Scientist: The surface this minibinder covers is mostly a face of beta strands, with a short helix and loops alongside. It belongs to a bacterial integron gene cassette protein.

The target sequence is: MKLKAIVSVAALTFGLGSVAYAADYFPPERINCKLTQAGKLSCEGFNHQYLIEDVSSANLTRKDEIFYFVSGAAFFTPNMSESTVYFTYKNADLKIVKIKSAATTIRPDFTTGSWQRIQDDLFICNAGYMHCPITNLPGTHG

The starting binder, with 66 residues and two helices, is: LNLTPKELKEYLWKEFLKKAEKFSKAVKQYEREMEKGNLKEAERKYDQMMARFDDALDAYIEWVLN

Backbone model:
């Protein structure tokens, strides 16, 4: 059967399967953020199906500012059933913004990423944006 | 008070680890109430768990930035 042969070939060729076999999404190196008229954080530079605005730790203005990737953090509910991933960004004035996973099925990609376990349910990623991928993305099938 | 940059970085890391541990304990408390079926108490433990996560995340970011 072709399915059995496909599985066997995939097992023999990967190496590579551990790198990117599931669909990955990498947080961007930089984003642009501002406050809306309602005083909410509004950012561009990422896919809003996967990541959404969370909070700002600084007084932003309505003018777009460039923010650069700092780090990732993730926690899981008990039994690893749900997760939330946060990415922190900073601008030249050290103002902070945070974006987070848009769905609780989104999780760190532990196979391709450099996520470090701190506790049973808490992970961090501070090796750079290209080392902090997320996976289980809405509307994808790998 | 008058820490060197290296001493401050180490202090902030230790503060982060303390708060991460409090978060982990809060996760276990929430899990226990859910396993017992005590849904009202589980809701309170969930709120506590999230507060501990917020504290740990804030401490982590402070460490990263220093």
């Amino acid at each position: 059967m072709k399915l059995k042969a496909i599985v066997s070939v995939a097992a023999l060729t990967f190496g590579l399967g551990s790198v990117a076999y599931a669909a990955d999404y990498f947080p961007p190196e930089r984003i642009n953020c501002k406050l809306t008229q309602a005083g909410k954080l509004s950012c561009e530079g990422f896919n809003h199906q996967y990541l959404i605005e969370d909070v700002s730790s600084a007084n932003l203005t309505r003018k777009d500012e460039i923010f650069y990737f700092v780090s990732g953090a993730a926690f899981f509910t008990p039994n690893m059933s749900e997760s939330t991933v946060y990415f922190t960004y900073k601008n030249a004035d050290l103002k902070i913004v945070k974006i987070k996973s848009a769905a609780t099925t989104i999780r760190p990609d532990f196979t391709t990423g450099s996520w470090q376990r701190i506790q049973d349910d808490l992970f961090i990623c501070n090796a750079g944006y290209m080392h902090c991928p997320i996976t289980n993305l809405p509307g994808t099938h790998g | 008070l008058n820490l060197t940059p290296k001493e401050l970085k180490e202090y902030l890391w230790k503060e982060f680890l303390k708060k991460a541990e409090k978060f982990s304990k809060a996760v276990k408390q929430y899990e226990r109430e859910m396993e017992k079926g005590n849904l009202k108490e589980a809701e309170r433990k969930y709120d506590q768990m999230m507060a501990r996560f917020d504290d740990a995340l804030d401490a982590y970011i402070e460490w990263v930035l220093n």

Colleague: Every structure and binding effect here is computed, and would need confirming by experiment.

Scientist: The first round swaps the binder's methionine 50 to tryptophan. Met50, on helix 2, rests against target Phe75. Does that help or hurt?

Colleague: It is predicted to hurt, so the start remains the current lead. Tryptophan reaches target Tyr86 as well as Phe75, and binder Lys28 gains a salt bridge to target Asp120. Despite those contacts, the bulky ring may fit less comfortably than flexible methionine.

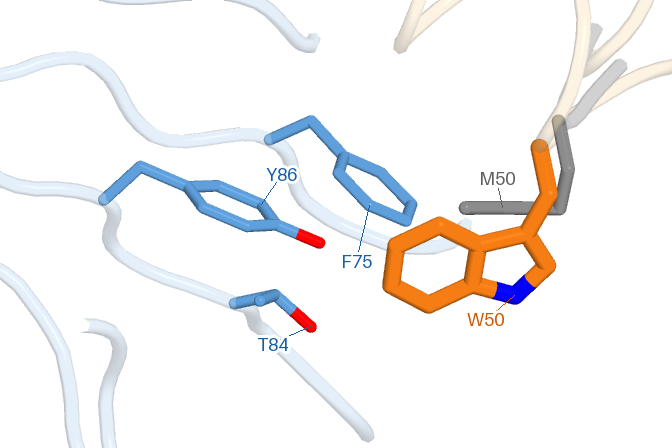
Methionine 50 to tryptophan, with the old side chain gray, the new one orange, and target Phe75, Thr84 and Tyr86 blue. These views use one predicted model apiece and draw its polar contacts as dashes; some don't hold up in repeat predictions, and the text doesn't count them.

Scientist: Glu21, on helix 1, only grazes target Gln119. Does glutamate 21 to histidine strengthen binding?

Colleague: No, predicted binding stays about the same, so the swap is dropped. Histidine grazes the same residue, probably too lightly to matter.

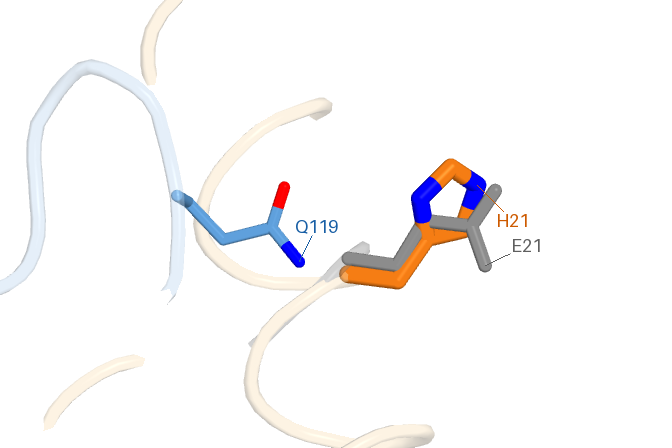
Glutamate 21 to histidine, beside target Gln119.

Scientist: Phe16, on helix 1, nestles against target Ile118 and Leu122. Does phenylalanine 16 to tyrosine tighten or loosen the modelled complex?

Colleague: It loosens it greatly, and the binder can no longer be placed reliably. The added hydroxyl may be stranded among greasy side chains without a hydrogen-bond partner.

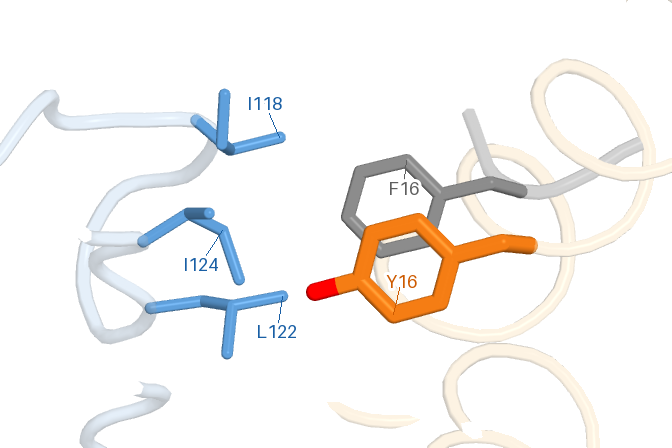
Phenylalanine 16 to tyrosine, with target Ile118, Leu122 and Ile124.

Scientist: If phenylalanine 16 to arginine went in at that same patch, would the complex be more or less stable?

Colleague: Far less stable in the prediction, again with no trustworthy binding arrangement. This patch seems intolerant of polar groups, charged or neutral. Phe16 stays.

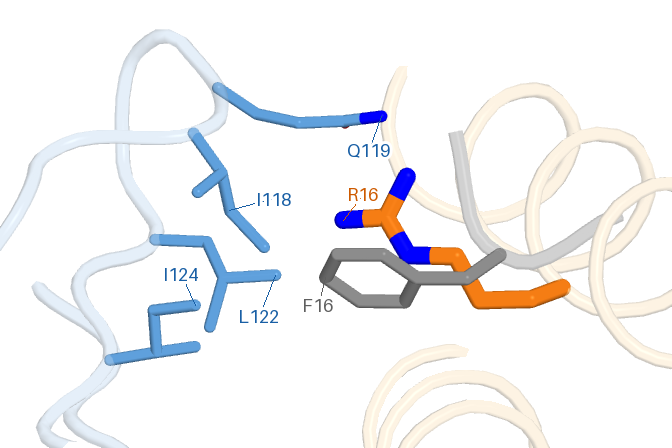
Phenylalanine 16 to arginine, with target Ile118, Gln119, Leu122 and Ile124.

Scientist: Further along helix 1, Tyr30 leans on target Pro78. Would tyrosine 30 to phenylalanine be expected to raise or lower binding?

Colleague: Raise it, most likely, and this becomes the current lead. The ring now meets target Met80. Perhaps the hydroxyl is awkward to accommodate beside the target's short helix.

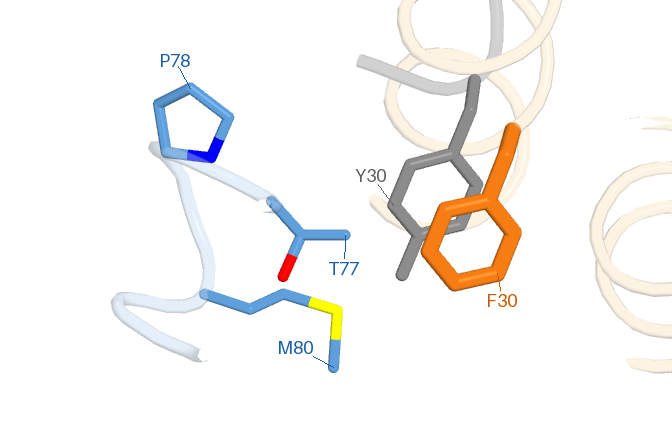
Tyrosine 30 to phenylalanine, with target Thr77, Pro78 and Met80.

Scientist: Tyr60, on helix 2, lies against target Ser71 and Ile124. Would you expect tyrosine 60 to phenylalanine to help the binder engage?

Colleague: Yes, it is expected to help, so the current lead now carries both swaps. The ring keeps the same partners, suggesting that it preserves the packing while avoiding the cost of pulling a hydroxyl out of water.

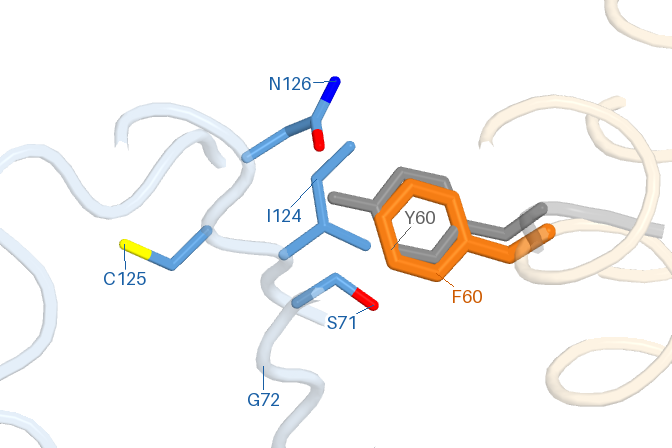
Tyrosine 60 to phenylalanine, with target Ser71, Gly72, Ile124 and their neighbours.

Scientist: Phe53, on helix 2, sits among target Phe75, Tyr86 and Leu122. Does phenylalanine 53 to tyrosine help or hurt?

Colleague: It hurts predicted binding badly. The ring keeps those neighbours, while binder Leu57 loses target Lys98 and other contacts appear elsewhere. That hardly explains so large a drop, but a hydroxyl buried in a hydrophobic cluster might.

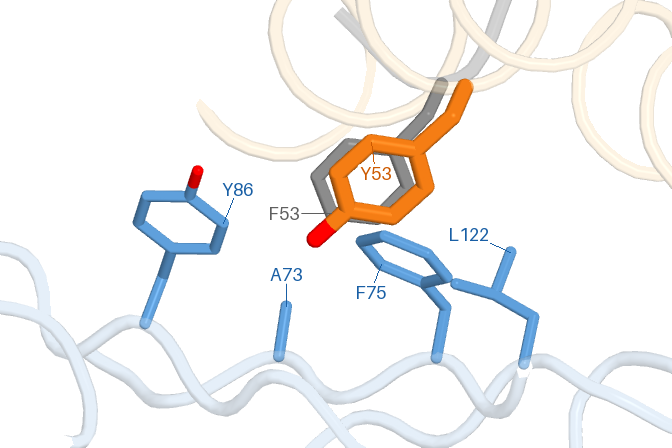
Phenylalanine 53 to tyrosine, with target Ala73, Phe75, Tyr86 and Leu122.

Scientist: Phe23, on helix 1, contacts target Phe75, Asp121 and Leu122. Does phenylalanine 23 to glutamate strengthen binding?

Colleague: No, computed binding gets far weaker, and no dependable placement emerges. The likely trouble is losing the ring while bringing negative charge near hydrophobic residues and an aspartate.

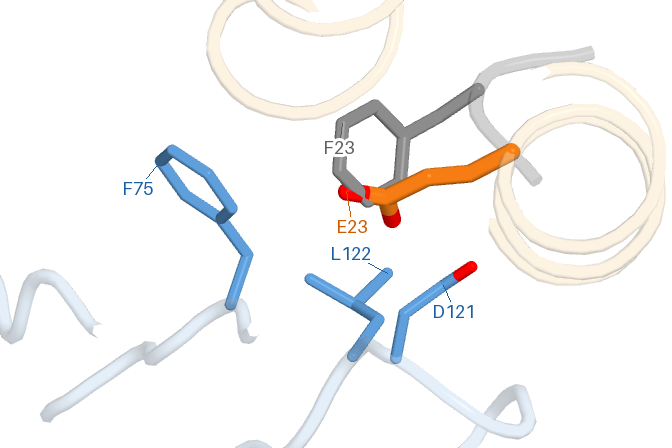
Phenylalanine 23 to glutamate, laid onto the earlier design's pose, with target Phe75, Asp121 and Leu122.

Scientist: In the current lead, Phe30 touches target Leu3 and Met80. Does phenylalanine 30 to lysine tighten or loosen the complex?

Colleague: Neither; the modelled complex is about as tight, and Phe30 stays. Lysine finds no lasting partner, so the earlier gain here may owe more to removing tyrosine than to phenylalanine's own contacts.

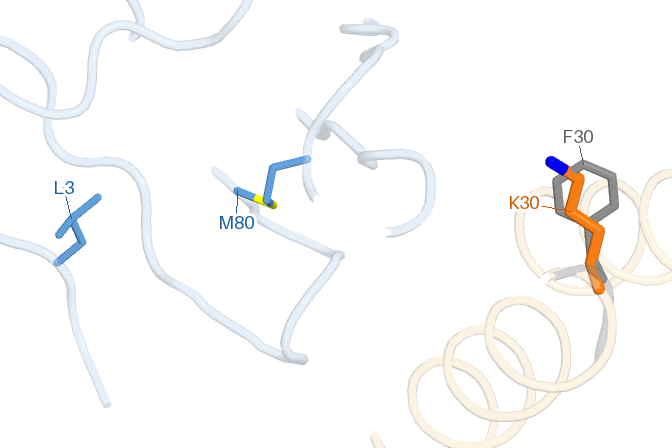
Phenylalanine 30 to lysine, with target Leu3 and Met80.

Scientist: Trp13, on helix 1, covers target Ile118 and Ile124. With tryptophan 13 to serine, would the complex be more or less stable?

Colleague: Less stable, by prediction. Serine has no steady hold on the target and is presumably too small to cover those isoleucines. New contacts from binder Phe30 and Leu65 don't make up the loss.

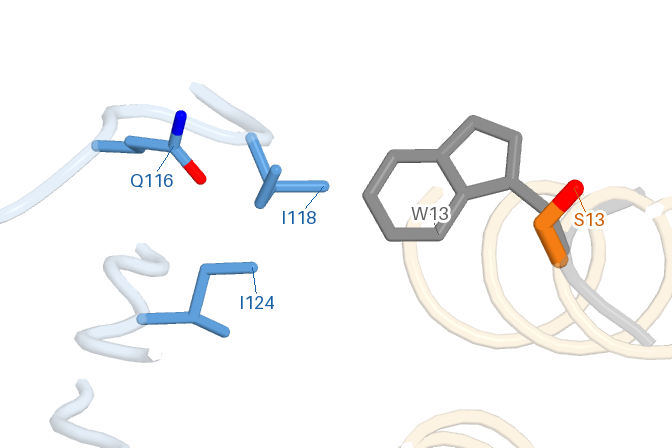
Tryptophan 13 to serine, with target Gln116, Ile118 and Ile124.

Scientist: Gln29, on helix 1, makes no sustained contact with the target. Would glutamine 29 to glutamate raise or lower binding?

Colleague: Neither; predicted binding is essentially unchanged, and the current lead stands. Binder Phe30 picks up target Pro78, but the glutamate stays clear of the target, its charge probably in water.

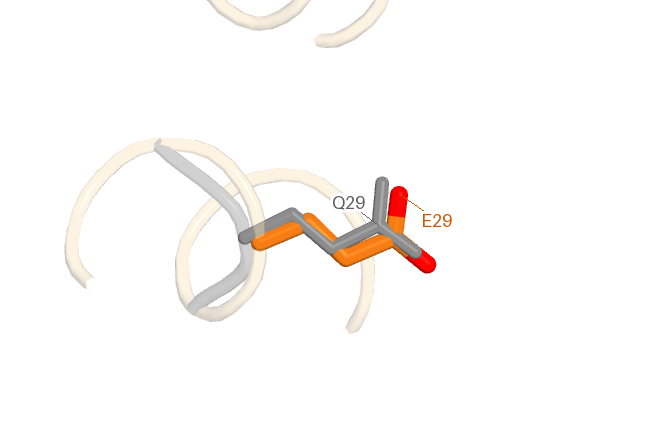
Glutamine 29 to glutamate, with no target residue close enough to draw.

Scientist: Back to the binder's Met50, against target Phe75. Would you expect methionine 50 to proline to help engagement?

Colleague: No, it is expected to hinder it. Proline loses that contact. Although some form elsewhere, binder Phe53 lets go of target Leu122, and target Lys98 loses both binder Leu57 and its salt bridge with binder Asp58. Proline lacks the backbone hydrogen a helix relies on, so it may distort helix 2.

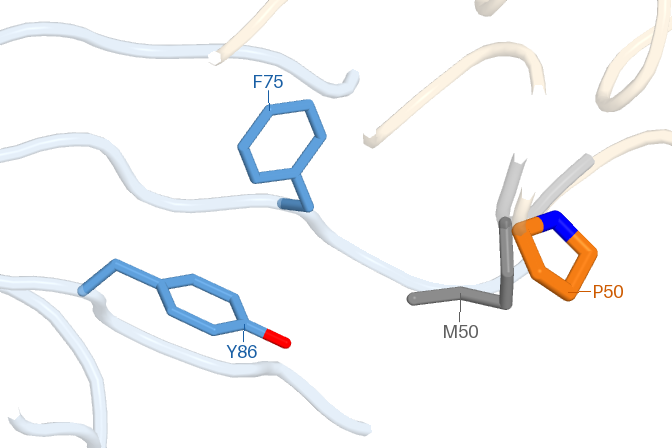
Methionine 50 to proline, with target Phe75 and Tyr86.

Scientist: Met34, late in helix 1, touches target Val7. Does methionine 34 to isoleucine help or hurt?

Colleague: Neither, in the prediction, so methionine stays. Isoleucine makes no consistent contact, which suggests that the touch on Val7 contributes little.

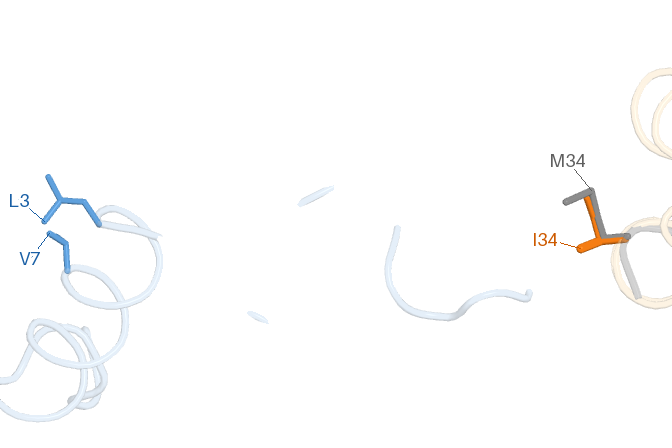
Methionine 34 to isoleucine, with target Leu3 and Val7.

Scientist: The binder's Glu21 still just brushes target Gln119. Does glutamate 21 to glutamine strengthen binding?

Colleague: No, computed binding stays about the same, and the swap isn't kept. Glutamine brushes that residue too, and binder Phe30 gains target Pro78. As with histidine, removing the negative charge seems unimportant.

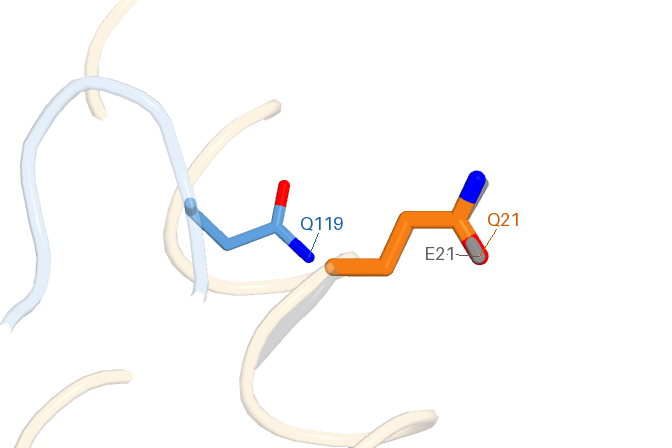
Glutamate 21 to glutamine, beside target Gln119.

Scientist: Take the binder's Phe23 again, among target Phe75, Asp121 and Leu122. Does phenylalanine 23 to asparagine tighten or loosen the modelled complex?

Colleague: It loosens it severely, leaving the binder's position uncertain. Asparagine is neutral, so charge alone can't account for both results here. Losing the large hydrophobic ring is the likelier common cause.

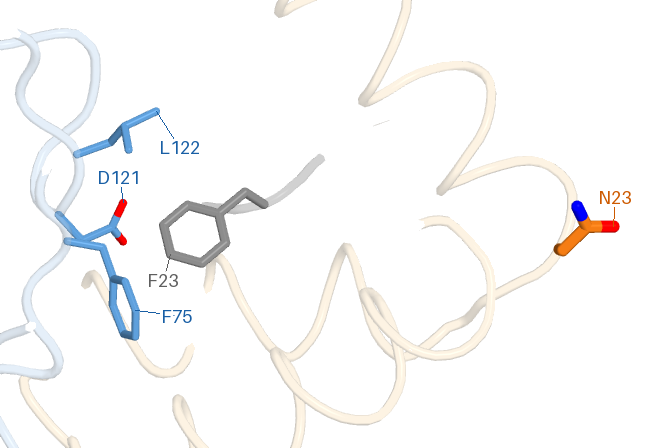
Phenylalanine 23 to asparagine, laid onto the earlier design's pose, with target Phe75, Asp121 and Leu122.

Scientist: Ala42, on helix 2, scarcely reaches target Leu3. Would alanine 42 to valine make the complex more or less stable?

Colleague: About equally stable, as modelled, so alanine stays. Valine forms no persistent contact, though binder Phe30 again meets target Pro78. Position 42 looks peripheral.

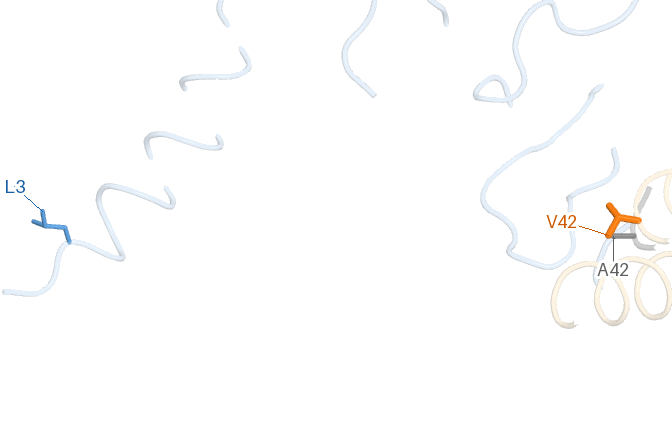
Alanine 42 to valine, near target Leu3.

Scientist: The binder's Asp54, on helix 2, has no regular partner on the target. Would aspartate 54 to phenylalanine be expected to raise or lower binding?

Colleague: Raise it, most likely, and the swap joins the current lead. The new ring settles against target Tyr86, and binder Glu31 gains a hydrogen bond to the backbone of target Asn79. The ring plausibly extends the hydrophobic cluster around binder Phe53.

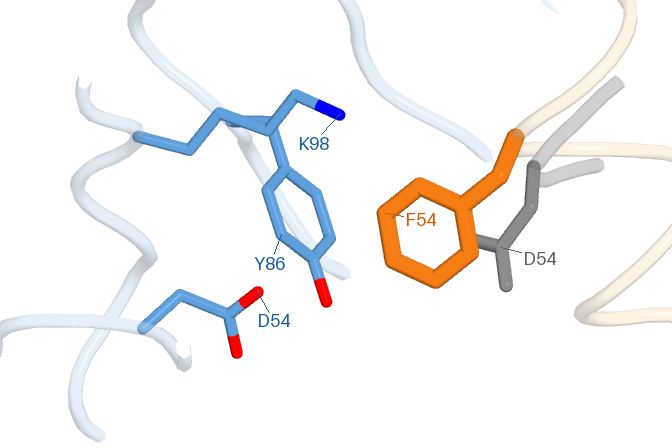
Aspartate 54 to phenylalanine, with the target's own Asp54, Tyr86 and Lys98.

Scientist: Which design ranks best overall?

Colleague: The one combining tyrosine 30 to phenylalanine, tyrosine 60 to phenylalanine and aspartate 54 to phenylalanine. Its predicted binding is far better than the start's, and its interface is modelled with confidence.

Its sequence is: LNLTPKELKEYLWKEFLKKAEKFSKAVKQFEREMEKGNLKEAERKYDQMMARFFDALDAFIEWVLN

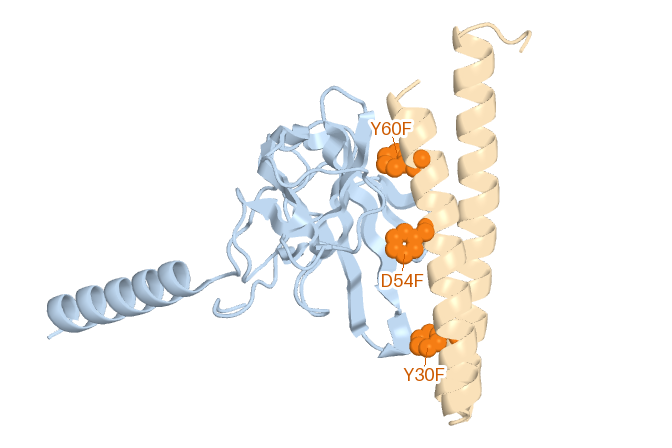
The whole final complex, with the target pale blue, the binder pale orange, and side chains that differ from the start as orange spheres.

Scientist: So what does this target want from a binder?

Colleague: The predictions favor large hydrophobic rings across its strands. Binder Trp13 and Phe16 cover target Ile118 and Ile124, while binder Phe23 and Phe53 share target Phe75 and Leu122. Phenylalanine is also favored at binder position 54, against target Tyr86, and at 60, against target Ser71 and Ile124. At 50, methionine does better than tryptophan or proline. Polar links border this core, including binder Asp58 to target Lys98 and binder Glu31 and Glu35 to target Asn79, though no swap isolates their worth.

The predictions argue against tyrosine at binder positions 16, 30, 53 and 60, polar or charged replacements for the rings at 13, 16 and 23, and proline in the middle of helix 2. Positions 21, 29, 34 and 42 tolerate the swaps tried, and 30 accepts lysine, so these look like the places with room for variation.